Side-chain swaps in a minibinder against the ERCC4 domain of human MUS81

The binder covered an exposed strand edge on the ERCC4 domain of the human structure-specific endonuclease subunit MUS81, together with a neighbouring hydrophobic groove between the sheet and a helix rich in charged residues. The 89-residue minibinder paired its first strand with that edge and laid its second helix along the groove.

Target sequence: LLCVDIGETRGGGHRPELLRELQRLHVTHTVRKLHVGDFVWVAQETNPRDPANPGELVLDHIVERKRLDDLCSSIIDGRFREQKFRLKRCGLERRVYLVEEHG

Starting binder sequence: NDGMAFIIIRPNGFEIIFVDDDGRTVRRSARLRMERDTRRGRRRQARQFRAAMRAVLEESSEEEREFIRLLAQLMLVFLNIVRRRARRQ

Folding the sequences together gives this model.
């Protein structure tokens, strides 16, 4: 189950495009507040004792969405190093930077 | 190795760069023809993308394959977003 950070789904401009594309492609997902990262995946318990509260296991991958220009700026001003440190501290072993190039 | 990866999405394709703790890299990439934003064009784009992913998976190690399978749908989502933005320009 793909978990999308609520900050990626709100606001003006291009943020609503993500939800539209997820729906158009029929990608199973949920929207939550993520404290670190923009996308993670969870495995949910298939036969929970309480159907309202299934057990969840967070998979190892944590994805950070970056525009190419934002990535370049963050390297120059040190924000990339700070973000990389925070991602490493979350305990998830596989860090992914998803970089979108625009014209 | 706790592994780090970069996925770069462009209107004309994608790159996946796996980086180990030593800074060594493995690069998988594909070029994709940009299709019209019509129902037929999106179908052709999806077929192209799936074919490119299959070719990349055939060259990849099992660890790389597990990663690629997990990220594939998200990559297609962002390919569509990036292409739609490019068409507006």
């Amino acid at each position: 189950l793909l978990c999308v950070d609520i900050g990626e789904t709100r606001g003006g401009g291009h943020r609503p495009e993500l939800l539209r594309e997820l729906q158009r492609l029929h990608v199973t997902h949920t929207v939550r507040k993520l404290h670190v990262g923009d996308f993670v995946w969870v495995a949910q318990e298939t036969n929970p004792r309480d159907p309202a509260n299934p057990g969840e296991l967070v998979l190892d991958h944590i994805v950070e969405r970056k525009r190419l220009d934002d990535l370049c700026s963050s390297i120059i001003d040190g924000r990339f190093r700070e973000q990389k440190f925070r991602l490493k501290r979350c305990g998830l072993e596989r860090r992914v930077y998803l970089v979108e190039e625009h014209g | 190795n706790d592994g780090m990866a970069f996925i770069i999405i462009r209107p004309n394709g994608f790159e996946i760069i796996f980086v180990d703790d030593d800074g060594r890299t493995v690069r998988r990439s594909a070029r994709l023809r940009m299709e019209r934003d019509t129902r037929r064009g999106r179908r052709r784009q999806a077929r192209q993308f799936r074919a490119a992913m299959r070719a990349v998976l055939e060259e990849s190690s099992e660890e790389e394959r597990e990663f690629i399978r997990l990220l594939a749908q998200l990559m297609l989502v962002f390919l569509n977003i990036v292409r739609r933005r490019a068409r507006r320009q």

All structures and changes in binding were computed, and none was measured. Each step made two swaps in the baseline, the best design up to that point. Residues belong to the binder unless identified as the target's.

1. A5T changed an alanine whose backbone paired with target Arg95 and Tyr97, and L70M a leucine resting on target Trp41 and His61. After these swaps, predicted affinity was level with the baseline, which was retained. Thr5 kept the pairing and reached target Val96, while Met70 added target Leu59. Contacts lost elsewhere may have offset these additions.

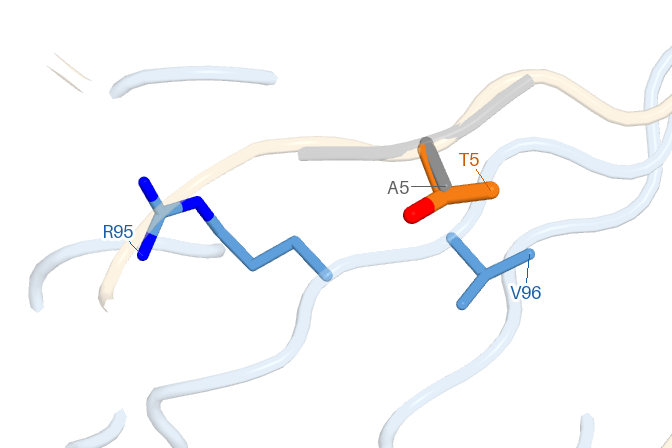
A5T beside target Arg95 and Val96, with the old side chain in gray, the new one in orange and target residues in blue. These views use one predicted model apiece and draw its polar contacts as dashes; the text goes by what most predictions agree on, which may be fewer bonds.

2. G3A replaced a loop glycine hydrogen-bonded to the backbone of target Arg95, and Q73P a helix glutamine lying against target Val27. The pair was expected to leave the complex about as stable as before and was not kept. Ala3 only grazed the target, but Asp2 gained a backbone hydrogen bond to target Arg95, possibly compensating. Pro73 still met target Val27.

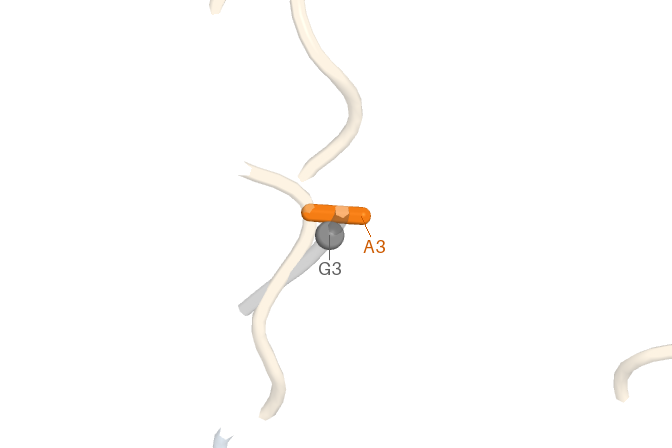
G3A, with no target residue near enough to be drawn.

3. R42E and R84Y removed two arginines near the like-charged target Arg24, of which Arg84 also formed a salt bridge with target Glu21. The predicted effect on affinity was detrimental, and the baseline stood. Glu42 paired with target Arg24, but Tyr84 made little contact and Arg88 lost its bridge to target Glu17. The lost bridges plausibly outweighed the new one.

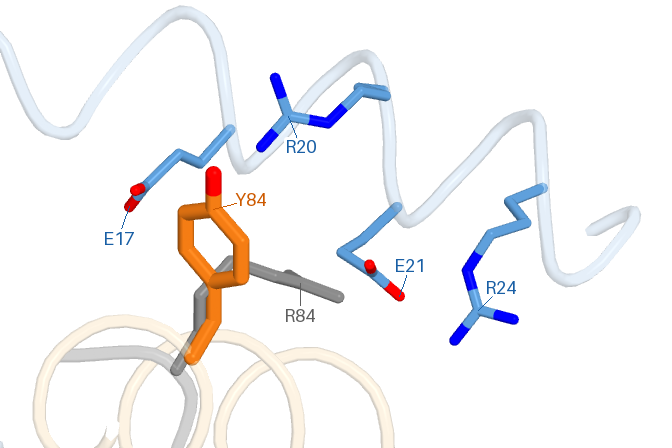
R84Y with target Glu17, Arg20, Glu21 and Arg24.

4. I9K altered a strand residue whose backbone paired with target Val99 and Glu101, and E63L a glutamate bridged to target Arg94. With these swapped in, the design ended up a far weaker binder in prediction and was dropped. Neither new residue held a stable contact, and Ala5 lost its pairing with target Arg95. A charge at position 9 may have unsettled the strand, although the two swaps were not separated.

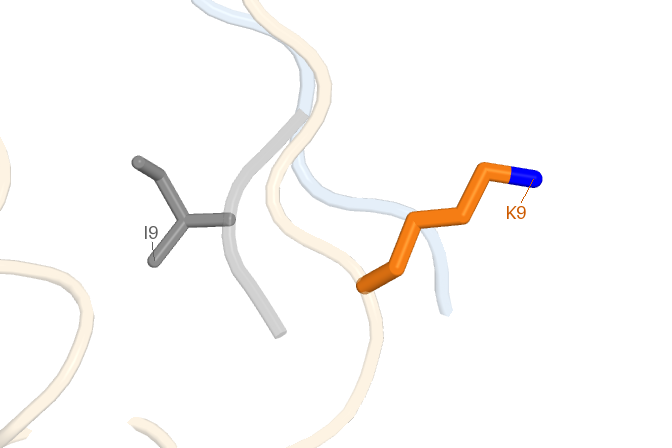
I9K, with the old binder laid onto the new pose and no target residue near enough to be drawn.

5. R10K changed an arginine bridged to target Glu101, and R42D the arginine near target Arg24. Afterwards the binder showed about the same computed affinity, so the baseline remained. Lys10 touched target Glu101 without the bridge, and Asp42 had no lasting contact. Relief of charge repulsion and a new bridge from Asp21 to target Lys88 may have balanced the losses.

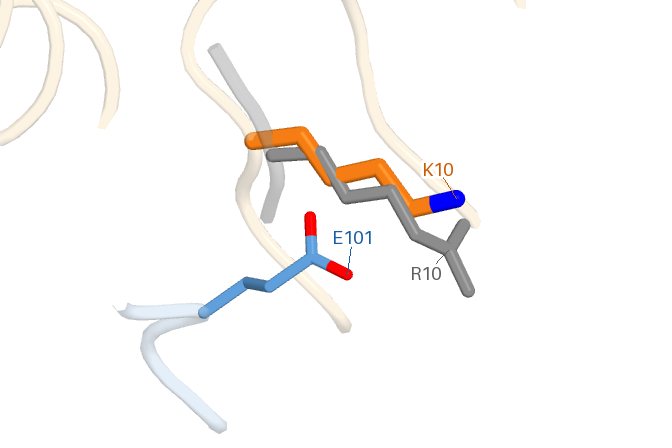
R10K beside target Glu101.

6. R42Y replaced the arginine near target Arg24, and L70I the leucine on target Trp41 and His61. These swaps were expected to leave the strength of the complex essentially unchanged, and neither was adopted. Tyr42 leaned on target Arg24, and Ile70 kept both of the leucine's partners, suggesting that another aliphatic shape served equally well there.

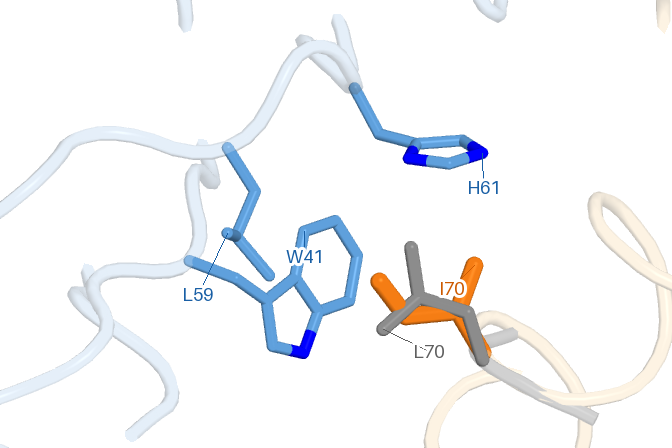
L70I with target Trp41, Leu59 and His61.

7. F67H changed a ring contacting target His61 and Val96, and L74M a leucine against target Phe39, Trp41 and Leu98. No appreciable effect on affinity was expected, and the baseline was kept. His67 hydrogen-bonded to target His61 and Arg94, while Met74 exchanged target Leu98 for Val63. The polar bonds perhaps made up for lost hydrophobic packing.

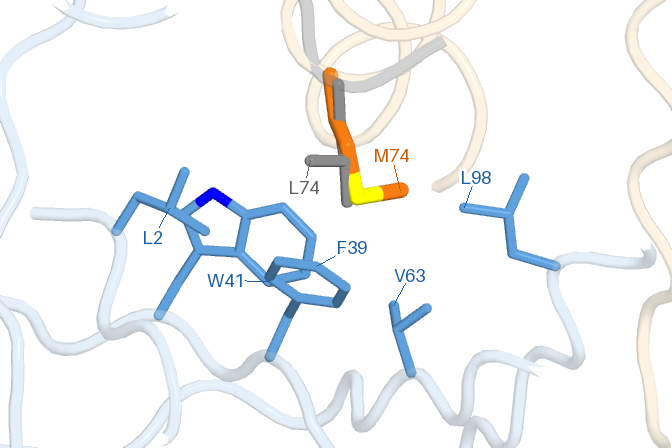
L74M among target Leu2, Phe39, Trp41, Val63 and Leu98.

8. G3S and A5T enlarged two small residues, both paired with the backbone of target Arg95 and the second also with target Tyr97. With both in place, the design ended up a stronger predicted binder and became the baseline. Thr5 preserved the pairing, while Ser3 and Asn1 made backbone hydrogen bonds to target Arg95. Threonine's preference for strands may have helped, but A5T had brought no gain alongside L70M, so it could not be credited alone.

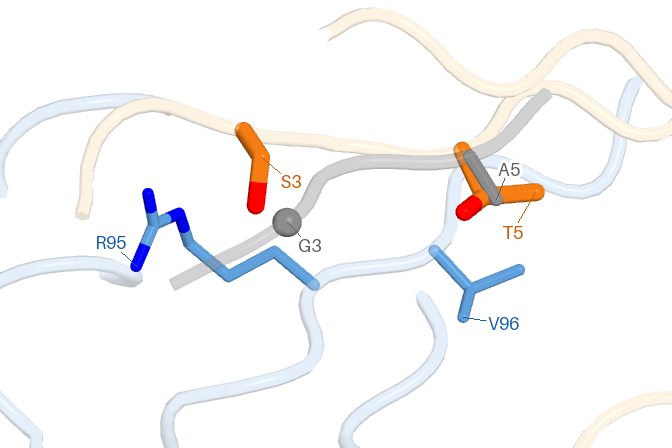
A5T and G3S with target Arg95 and Val96.

9. F49H changed a first-helix residue with no regular target contact, and Q73P the glutamine on target Val27. After the swaps, modelled affinity matched the new baseline, which stayed. His49 remained off the interface and Pro73 kept the valine contact. Proline usually strains a helix, and the contacts did not explain its tolerance here.

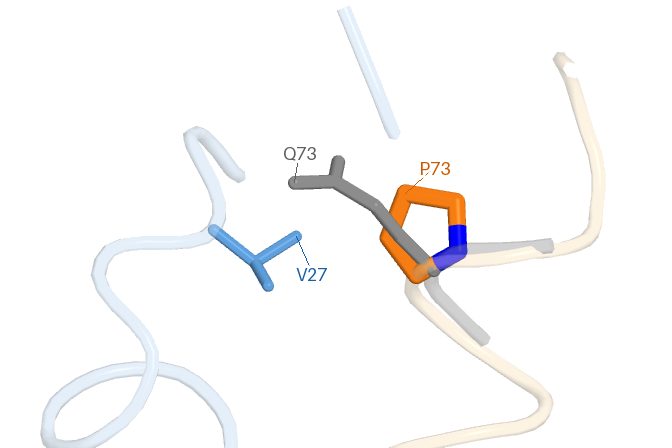
Q73P beside target Val27.

10. L70Y replaced the leucine on target Trp41 and His61, and F78I a ring surrounded by target Leu18, Phe39, Arg65, Leu98 and Glu100. The complex was expected to be neither stronger nor weaker, and the swaps were set aside. Tyr70 touched target Trp41 and Leu59. Ile78 retained only target Arg65, Leu98 and Glu100, which apparently sufficed.

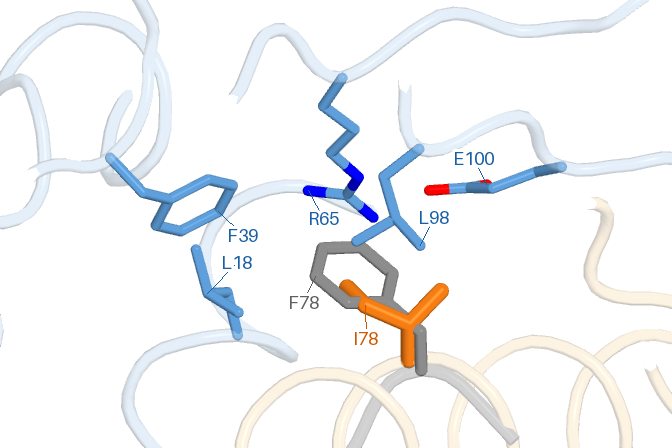
F78I among target Leu18, Phe39, Arg65, Leu98 and Glu100.

11. S3Y changed the serine with a backbone hydrogen bond to target Arg95, while F78I again removed the ring from the groove. The expected effect on affinity was negligible, leaving the baseline in place. Tyr3 only brushed the target, and Ile78 kept the same three partners. This second tie suggested that position 78 did not require an aromatic ring.

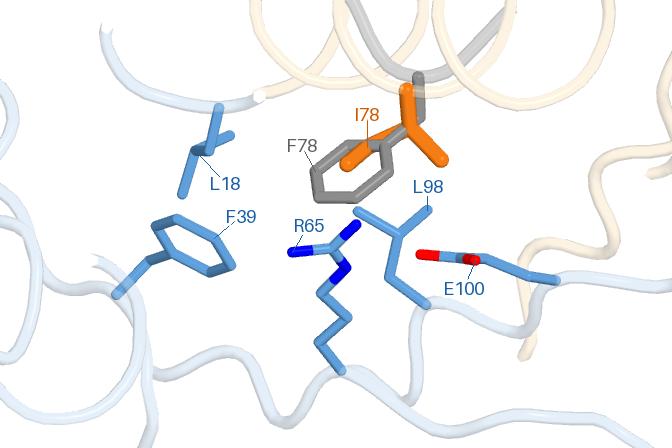
F78I in this step, with target Leu18, Phe39, Arg65, Leu98 and Glu100.

12. F6V shrank a strand residue lying on target Phe80 and Tyr97, and Q73V replaced the glutamine on target Val27. Swapping these in gave a weaker predicted binder, which was discarded. Val73 kept its contact, whereas Val6 scarcely reached the target. Since position 73 had tolerated even proline, the loss of aromatic packing at position 6 was the likelier cause.

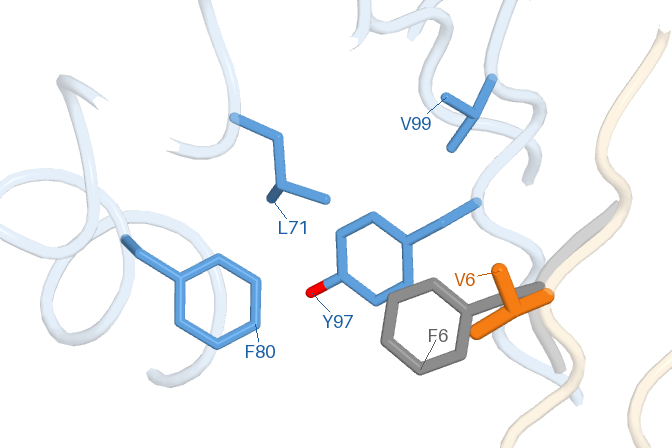
F6V with target Leu71, Phe80, Tyr97 and Val99.

13. I7F changed an isoleucine that touched target Val96 and paired with target Tyr97 and Val99, and R84L the arginine bridged to target Glu21. After these swaps, the binder showed a loss in predicted affinity, and the baseline held. Phe7 kept the backbone bonds but lost the packing, and Leu84 made only slight contact. Either could have been responsible, though the lost salt bridge echoed step 3.

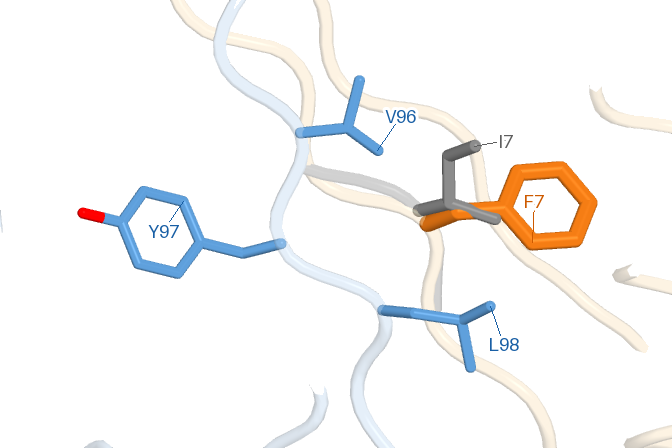
I7F with target Val96, Tyr97 and Leu98.

14. F67T replaced the ring on target His61 and Val96, and L71M a binder leucine that touched only target Trp41. The pair was expected to strengthen the complex slightly and was carried forward. Thr67 hydrogen-bonded to target His61, and Met71 reached target Trp41, Val63, Val96 and Leu98. The flexible methionine probably filled the groove better, perhaps using room vacated by the ring.

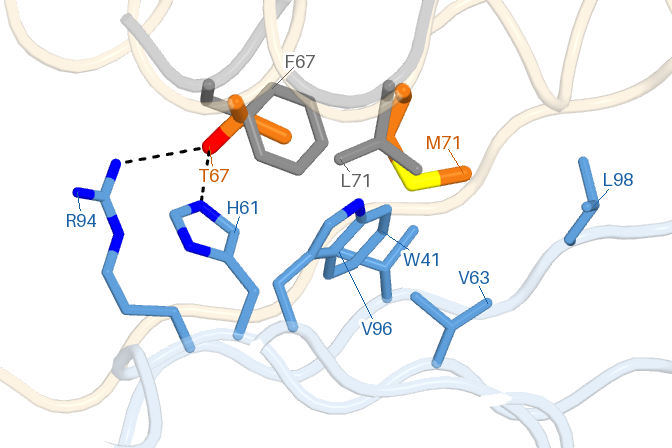
L71M and F67T with target Trp41, His61, Val63, Arg94, Val96 and Leu98.

15. T5E changed the strand-paired threonine touching target Val96, and V77M a valine against target Glu21 and Leu25. Little or no effect on affinity was predicted, and neither swap was kept. Glu5 added a salt bridge to target Arg94, while Met77 gained target Leu18 and Leu22 but left Leu25. The cost of desolvating the new charge pair may have cancelled its benefit.

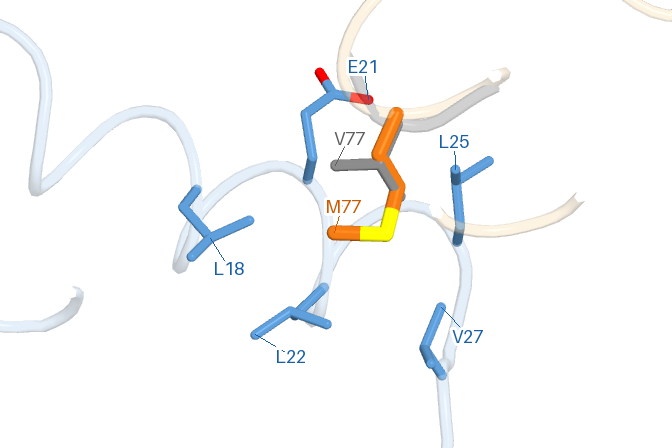
V77M with target Leu18, Glu21, Leu22, Leu25 and Val27.

16. L70M changed the leucine then touching target Trp41, Leu59 and His61, and N80F an asparagine hydrogen-bonded to target Glu21. With these swapped in, the binder ended up stronger in prediction and became the baseline. Met70 lay on target Trp41 and His61, binder Phe80 covered target Glu21 and Leu25, and Arg42 gained a bridge to target Glu21. The ring's hydrophobic cover seemed the likelier contributor, as L70M had been part of a tie in step 1, but neither swap was tested alone.

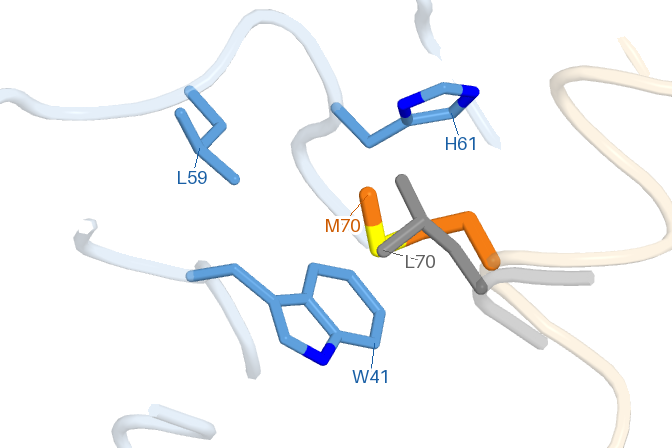
L70M with target Trp41, Leu59 and His61.

17. I8Y enlarged a strand residue that only grazed target Val99, and Q73W the glutamine on target Val27. Afterwards, computed affinity fell below the baseline, and both were dropped. Tyr8 contacted target Val99 and Glu101, and Trp73 stayed on target Val27. Hydrogen bonds at the binder's amino terminus rearranged, but the contacts offered no clear reason for the loss.

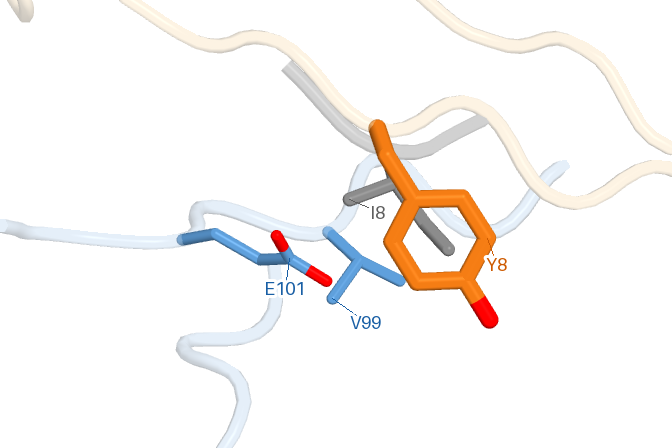
I8Y with target Val99 and Glu101.

18. M71Q replaced the methionine spanning target Trp41, Val63, Val96 and Leu98, and Q73E the glutamine on target Val27. The swaps were expected to leave the complex about as strong and were not adopted. Gln71 kept target Trp41 and Val96, and Glu73 kept target Val27. Glutamine's similar length may have preserved enough of the fit.

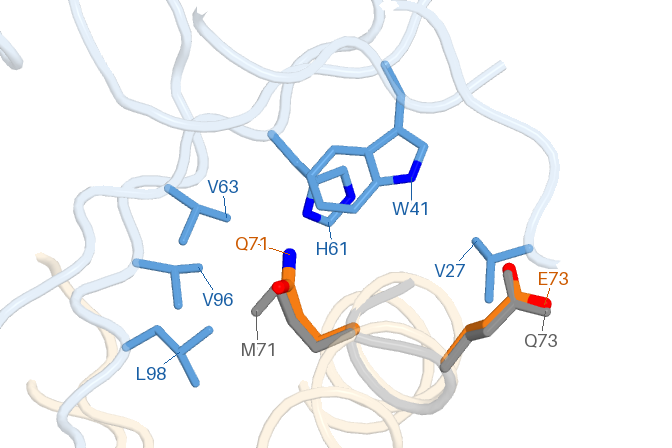
M71Q and Q73E with target Val27, Trp41, His61, Val63, Val96 and Leu98.

The best design overall came from step 16 and carried G3S, A5T, F67T, L70M, L71M and N80F. It was predicted to bind far better than the starting design, with a confidently modelled interface.

Final binder sequence: NDSMTFIIIRPNGFEIIFVDDDGRTVRRSARLRMERDTRRGRRRQARQFRAAMRAVLEESSEEERETIRMMAQLMLVFLFIVRRRARRQ

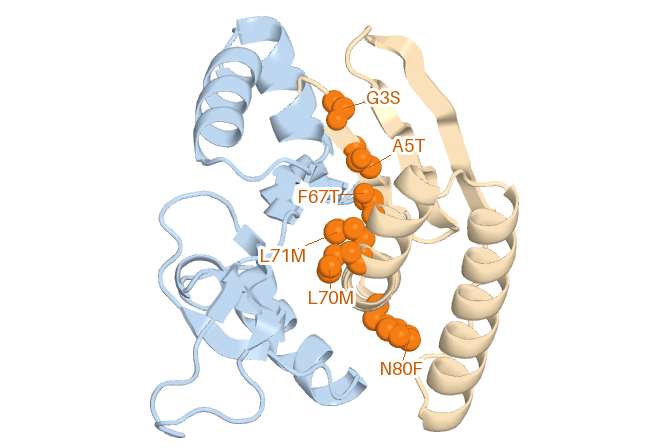
The whole final complex, with the target in pale blue, the binder in pale orange and side chains that differ from the start as orange spheres.

The predictions favored a binder strand whose backbone at positions 5, 7 and 9 paired with the target edge from Arg95 to Glu101. The preferred strand had threonine at 5, preceded by serine at 3, an aromatic ring at 6 against target Phe80 and Tyr97, and isoleucines at 7 and 9.

On the helix, they favored hydrophobic side chains at 70, 71 and 74 around target Trp41, and at 77, 78 and 81 further along the groove, with latitude in shape where tested. Threonine at 67 combined with methionine at 71 was slightly preferred, and phenylalanine at 80 combined with methionine at 70 more clearly so. Arginines at 84, 85 and 88 complemented target Glu17, Glu21 and Glu100.

The changes to avoid, each inferred from paired swaps, were a charge at 9 together with leucine at 63, a small side chain at 6, an aromatic ring at 7, large aromatics at 8 and 73 together, and removal of Arg84.